The target was a RelE/StbE family addiction module toxin from Adlercreutzia.

Target sequence: MADIDFSEAFVEGMLKVRLESKRNEIFEKIELLAFVPEMGSRILPESVVRRFGREVRKVVIDPFDIIYRYFPEEDLVFVEGLLYQREAQ

Starting antibody Fv: VH: EVQLVQSGAEVKKPGESLKISCKGSGYDFTADYIGWVRQMPGKGLEWMGDIYPQQSVIYYSEKFKVQVTISADKSISTAYLQWSSLKASDTAMYYCARADFKYGLAYDYWGQGTLVTVSS VL: DIVMTQTPLSLSVTPGQPASISCRSSQSLLFIPGVNLLHWYLQKPGQSPQLLIYEASNRFEGVPDRFSGSGSGTDFTLKISRVEAEDVGVYYCMQNLQLPYTFGQGTKVEIK

Structures and binding changes alike came from computed predictions of each variant's interface, not from measurement.

The first variant made the swaps VH F101Q + VL F31M + VL Y101Q, numbered sequentially along each chain. VH F101 had packed against target E12, L15 and K16, VL F31 against target M14, L15 and R23, and VL Y101 had hydrogen-bonded to target R18. The predicted change in binding was negligible, so the starting Fv remained the working design. VH Q101 hydrogen-bonded to target K16, VL M31 kept target M14 and L15, and VL Q101 only grazed target R18. Elsewhere, VL Q98 gained a hydrogen bond to target E20 and VL L99 met target R18, so gains may have offset losses.

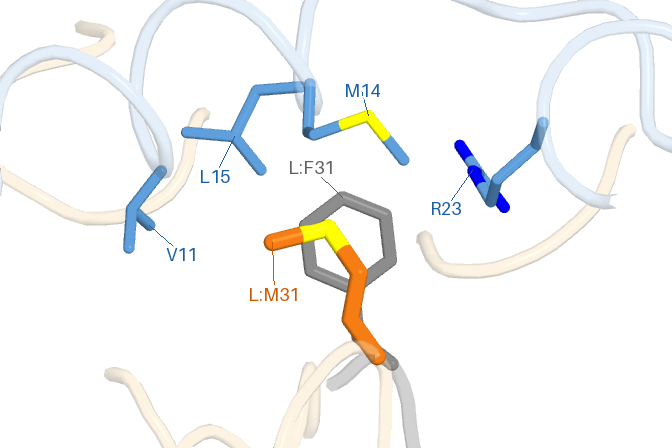
VL F31M is shown with the old side chain gray, the new one orange, and target V11, M14, L15 and R23 blue. The close-ups each come from a single predicted structure, whose polar contacts are dashed; a bond that most other predictions lack is treated as absent in the text.

VL I32A shortened a CDR-L1 side chain that rested on target F6. The swap was predicted to weaken binding greatly and was dropped. The variant could not be placed on the target with confidence. Alanine was probably too small to supply the hydrophobic contact that isoleucine made with the ring.

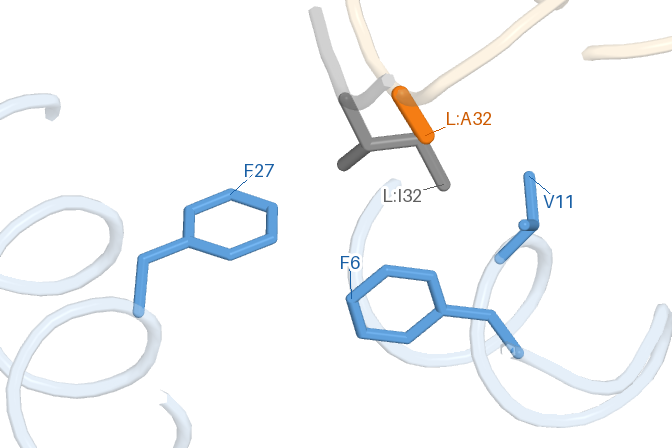
VL I32A is shown with target F6, V11 and F27.

VL I32E put an acid in place of the same isoleucine beside target F6. Much weaker binding was computed, and the isoleucine stayed. No reliable pose emerged, but a carboxylate would likely pay heavily for shedding water against a nonpolar surface.

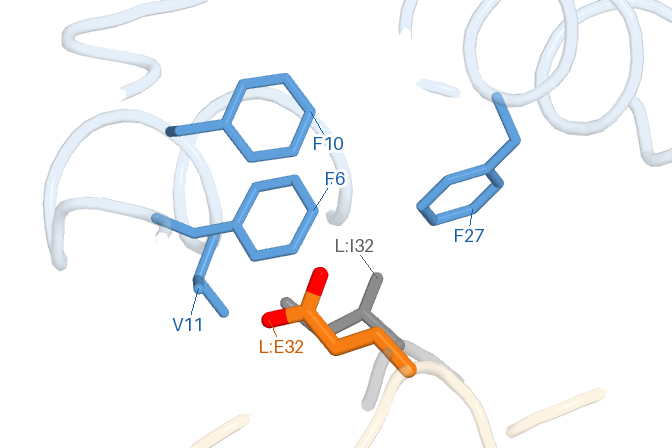
VL I32E is laid onto the earlier design's pose, beside target F6, F10, V11 and F27.

VH F101V replaced the CDR-H3 ring lying against target E12, L15 and K16 with a small branched side chain. Engagement with the target was expected to be enhanced, and this variant became the working design. Valine kept target E12 and K16 but gave up L15. VL Q98 gained a hydrogen bond to target E20, while VL P33 lost its contact with target F6. The smaller residue may have let the Fv settle into a better overall fit.

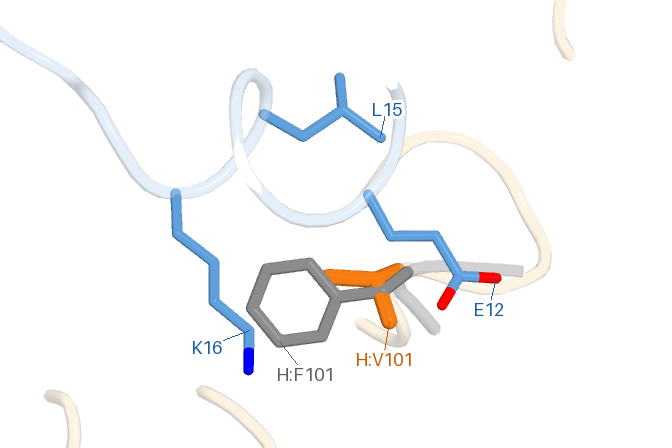
VH F101V is shown with target E12, L15 and K16.

VH L105V trimmed a CDR-H3 leucine that touched target L15. The predicted effect on binding was a decrease, so leucine was retained. Valine still reached target L15, and contacts appeared elsewhere: VH Y33 hydrogen-bonded to the backbone of target K16, VH Y59 met target L19, and VL F31 met target F27. These contacts did not explain the decline.

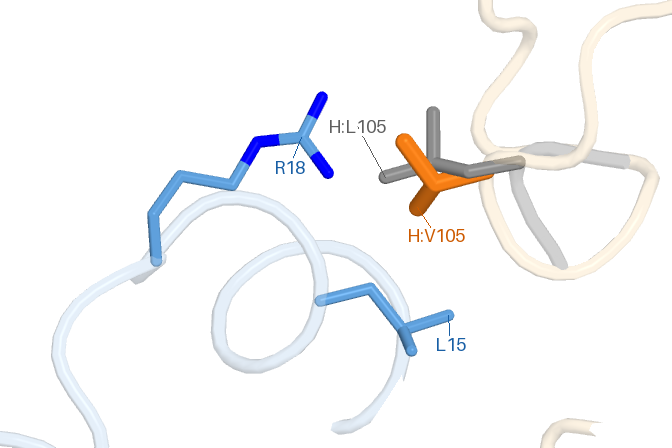
VH L105V is shown with target L15 and R18.

VH Y33S + VH Y59W + VL F31V changed two tyrosines that lay against target R18, along with the phenylalanine that now covered target V11, M14, L15 and R23. The combination was predicted to weaken binding and was set aside. VH S33 hydrogen-bonded to target R18, VH W59 leaned on that arginine, and VL P33 gained target F27, but VL V31 only brushed target M14 and R23. Lost hydrophobic cover was a plausible cause, though the three swaps could not be separated.

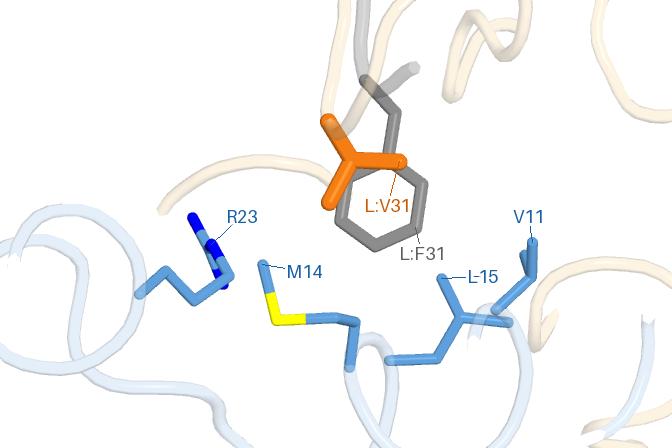
VL F31V is shown with target V11, M14, L15 and R23.

VH Y33K exchanged the CDR-H1 ring against target R18 for lysine. Far weaker binding was computed, and the working design kept its tyrosine. There was no dependable pose to inspect. The swap presumably removed a flat surface suited to arginine while bringing two positive charges together.

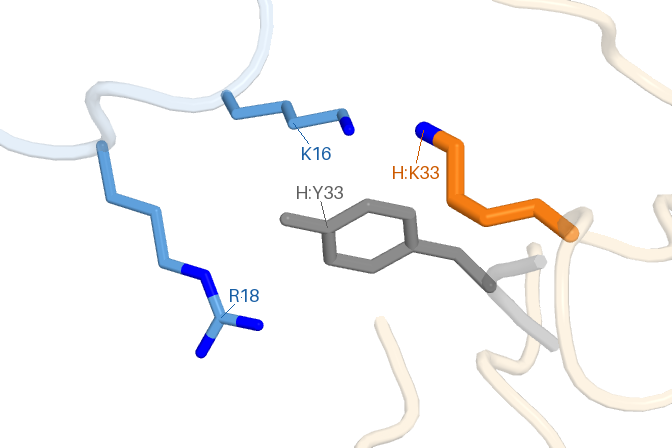
VH Y33K is shown with target K16 and R18.

VH V101H placed a polar ring where valine touched target E12 and K16. With histidine there, engagement was expected to be severely impaired, so valine stayed. The complex could not be modelled confidently. Size alone seemed an unlikely cause, since phenylalanine had fitted here; histidine's polarity and rigid shape together may have suited the site poorly.

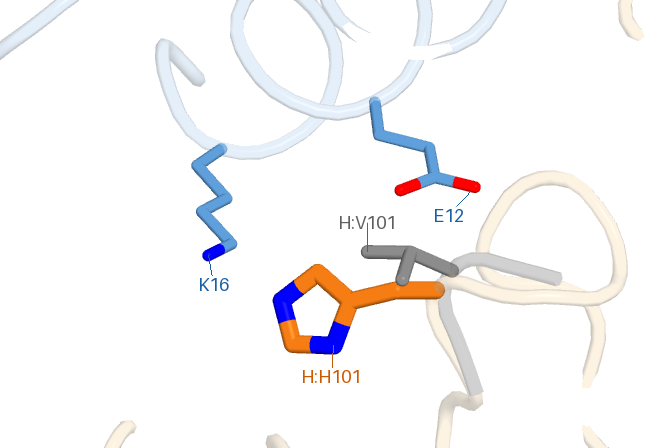
VH V101H is shown with target E12 and K16.

VH Y33R + VH D50L + VL L99V altered three neighbours of target R18: the tyrosine packed against it, the aspartate formed a salt bridge with it, and the leucine skimmed it. The predicted change in binding was a large decrease, and none of the swaps was kept. No trustworthy pose resulted. Removing a negative partner while adding a positive charge probably made the site hostile to arginine, although no single swap could be blamed.

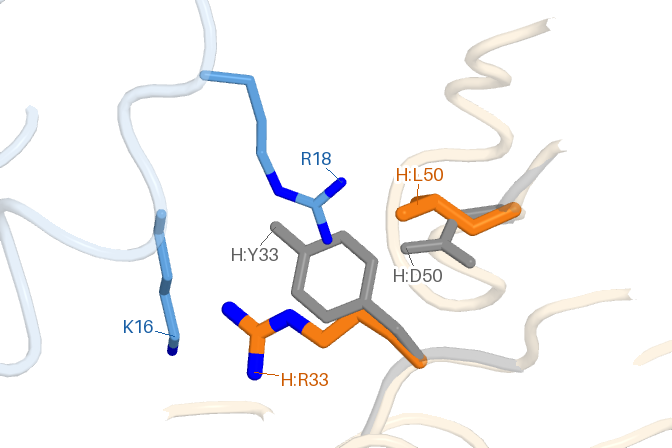
VH Y33R + VH D50L is laid onto the earlier design's pose, beside target K16 and R18.

VL F31D substituted a short acid for the ring contacting target V11, M14, L15 and R23. It was predicted to weaken binding sharply and was discarded. The binding geometry was left uncertain. Any attraction to target R23 was apparently too little to compensate for placing a charge among three hydrophobic residues.

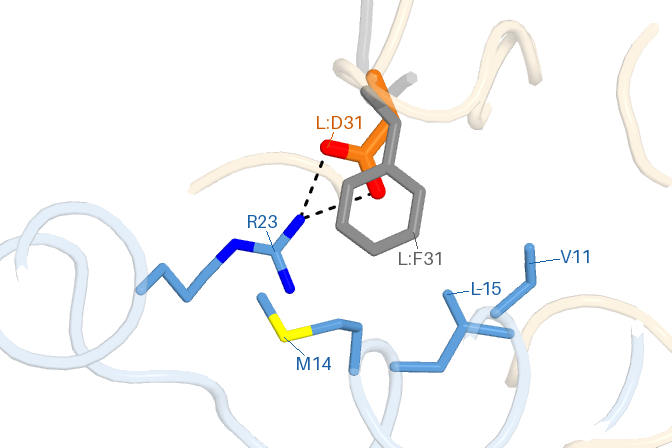
VL F31D is shown with target V11, M14, L15 and R23.

VH D50R reversed the charge of the CDR-H2 residue salt-bridged to target R18. Computed binding was much weaker, and the aspartate remained. No confident model of the complex was obtained, but turning an attractive pair into a repulsive one was the likely reason.

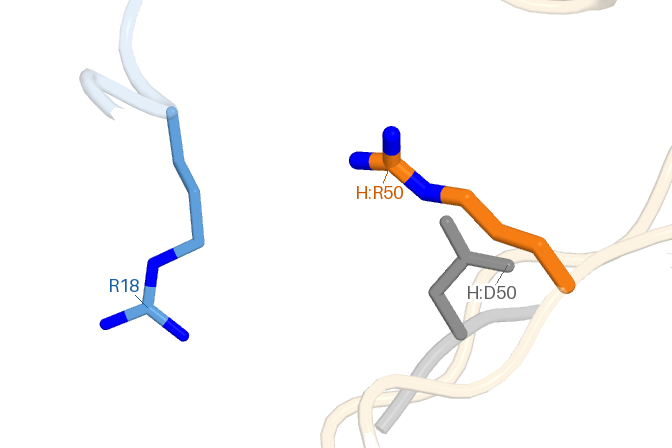
VH D50R is shown with target R18.

VL L97S put a small polar residue at a CDR-L3 position that made a backbone hydrogen bond to target R23. Engagement was expected to improve, and the swap joined VH F101V in the working design. The hydrogen bond survived, consistent with its not needing the leucine side chain, while VH Y59 lost its packing against target R18. The contacts offered no clear explanation for the gain.

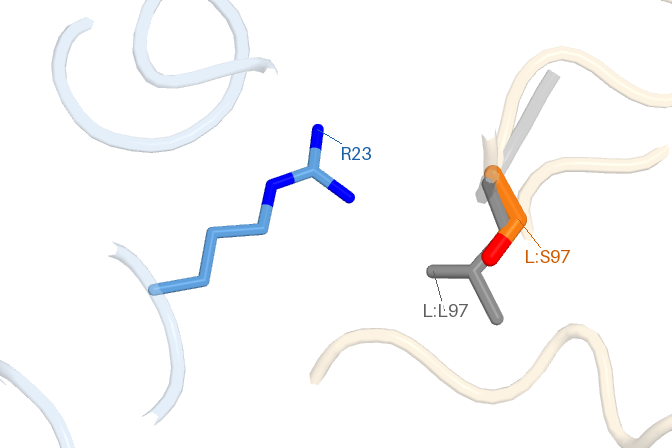
VL L97S is shown with target R23.

VH Y33W + VH Q55I + VL L99D changed two residues lying against target R18, VH Y33 and VL L99, and a glutamine with no consistent target contact. The prediction for binding was a decrease, leaving the working design unchanged. VL D99 added a salt bridge to target R18, while VH W33 moved to target K16. VH I55 met target Y84, R86 and E87, with a backbone hydrogen bond to R86, and VH Y52 also engaged target Y84 and E87. However, VL F31 lost target V11 and VL I32 lost target F27. Reaching the new patch may have drawn CDR-L1 away from more valuable contacts.

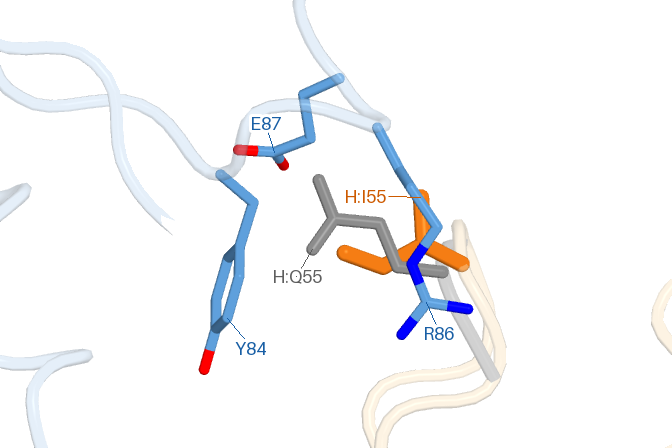
VH Q55I is shown with target Y84, R86 and E87, with the old binder laid onto the new pose.

VL F31I replaced the ring over target V11, M14, L15 and R23 with a beta-branched aliphatic side chain. The swap was predicted to weaken binding greatly and was not adopted. Isoleucine held only target L15, though VH Y59 regained target R18 and VL P33 met target F27. Branching close to the backbone probably limited its reach across the patch.

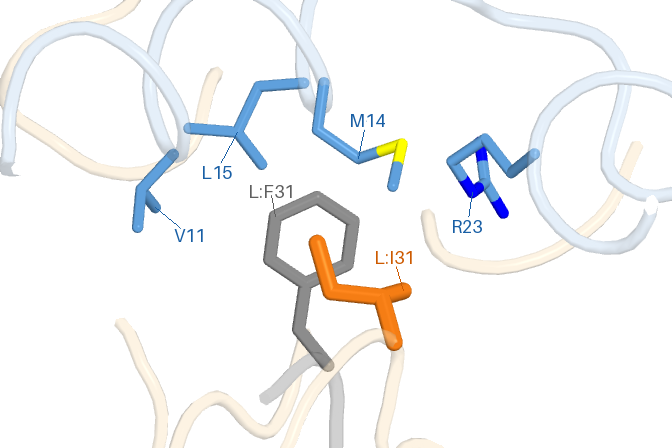
VL F31I is shown with target V11, M14, L15 and R23.

VL F31Y added a hydroxyl to that same ring, which sat against target V11, M14, L15 and R23. Far weaker binding was computed, so phenylalanine stayed. The variant had no reliable placement. The hydroxyl may have lacked either room or a hydrogen-bonding partner in this largely nonpolar site.

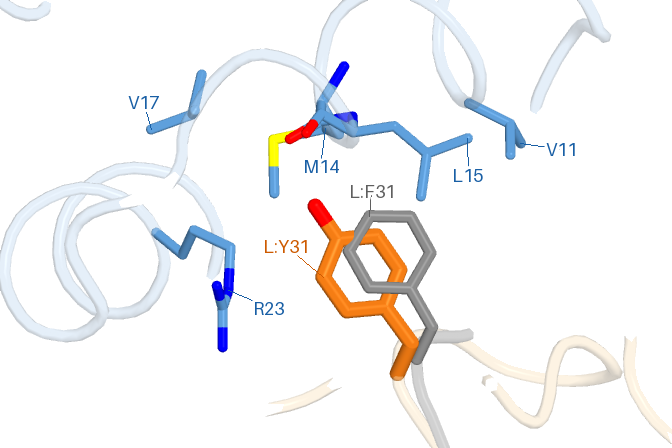
VL F31Y is shown with target V11, M14, L15, V17 and R23.

VL F31W enlarged the aromatic group touching target V11, M14, L15 and R23. Engagement was expected to be badly impaired, and the swap was dropped. Again the pose was unresolved. The indole was plausibly too bulky for the space that phenylalanine occupied.

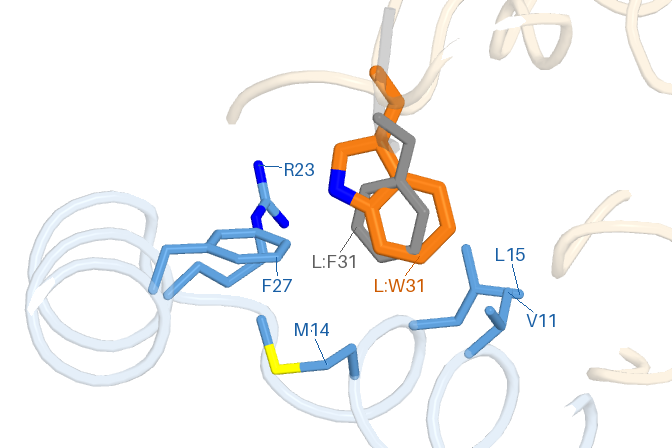
VL F31W is shown with target V11, M14, L15, R23 and F27.

VH Q55E + VL F31L + VL I32V combined a new charge with two smaller hydrophobic residues. VH Q55 had no lasting target contact, VL F31 covered target V11, M14, L15 and R23, and VL I32 by now touched target F6, V11 and F27. The predicted change in binding was an increase, and all three swaps entered the working design. VL L31 sat against target L15 and F27, VL V32 against target F6 and F27, and VL P33 regained target F6. VH E55 still had no steady partner. A slimmer CDR-L1 may have fitted the two target rings better, but no swap was isolated, and a longer-range effect of the glutamate remained possible.

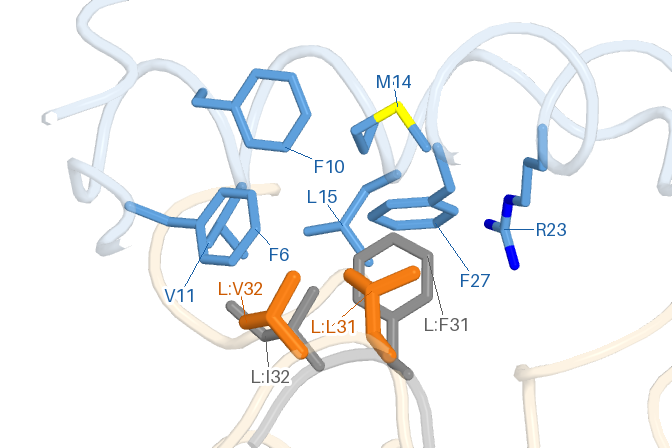
VL F31L + VL I32V is shown with target F6, F10, V11, M14, L15, R23 and F27.

VL L31I moved the branch point of the side chain contacting target L15 and F27. It was predicted to weaken binding sharply, and leucine was retained. Isoleucine touched target M14 and L15, and although VL P33 picked up target F27, VL V32 lost both target F6 and F27. Since the two isomers were equal in size, shape was the likely cause, with beta branching perhaps shifting the loop.

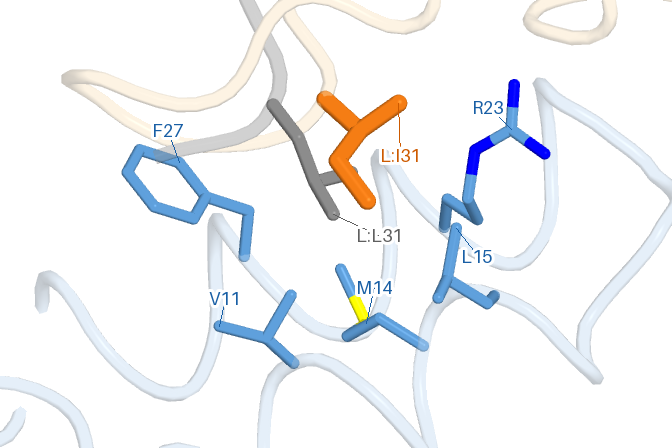
VL L31I is shown with target V11, M14, L15, R23 and F27.

The best design overall carried VH Q55E + VH F101V + VL F31L + VL I32V + VL L97S. Its predicted binding was far better than that of the starting Fv, with moderate confidence in the modelled interface.

Final design: VH: EVQLVQSGAEVKKPGESLKISCKGSGYDFTADYIGWVRQMPGKGLEWMGDIYPQESVIYYSEKFKVQVTISADKSISTAYLQWSSLKASDTAMYYCARADVKYGLAYDYWGQGTLVTVSS VL: DIVMTQTPLSLSVTPGQPASISCRSSQSLLLVPGVNLLHWYLQKPGQSPQLLIYEASNRFEGVPDRFSGSGSGTDFTLKISRVEAEDVGVYYCMQNSQLPYTFGQGTKVEIK

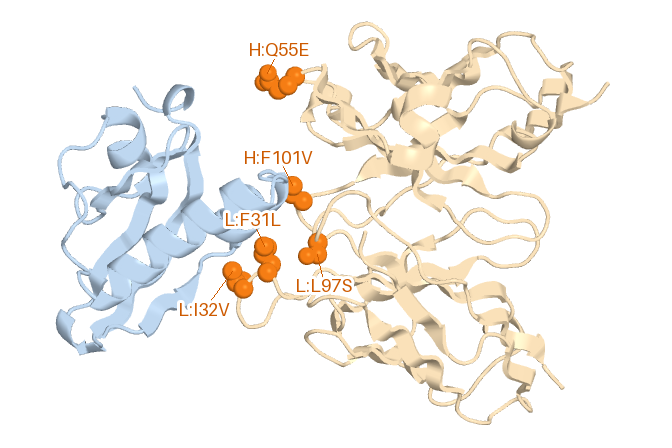
The whole final complex is shown with the target pale blue, the binder pale orange, and side chains that differ from the start as orange spheres.

Against this target, the predictions favored a closely fitted, nonpolar CDR-L1 on the patch formed by target F6, V11, L15 and F27. VL 31 did best with leucine, in combination with VL V32 and VH E55, and also accommodated phenylalanine. Isoleucine, tyrosine, tryptophan and aspartate were all costly there. VL 32 suited isoleucine or valine, but not alanine or glutamate. VL P33, V35 and L37 completed this surface, along with VH L105, where leucine outperformed valine.

Around target R18, the predictions favored an acid at VH 50 and tyrosine at VH 33, with VL L99 packed alongside. They also preferred compact valine to phenylalanine or histidine at VH 101, against target E12 and K16, and serine to leucine at VL 97, where the backbone hydrogen bond to target R23 persisted. They argued against positive charge near target R18, acidic or oversized side chains on the hydrophobic patch, and extra contacts gained at the expense of CDR-L1 packing.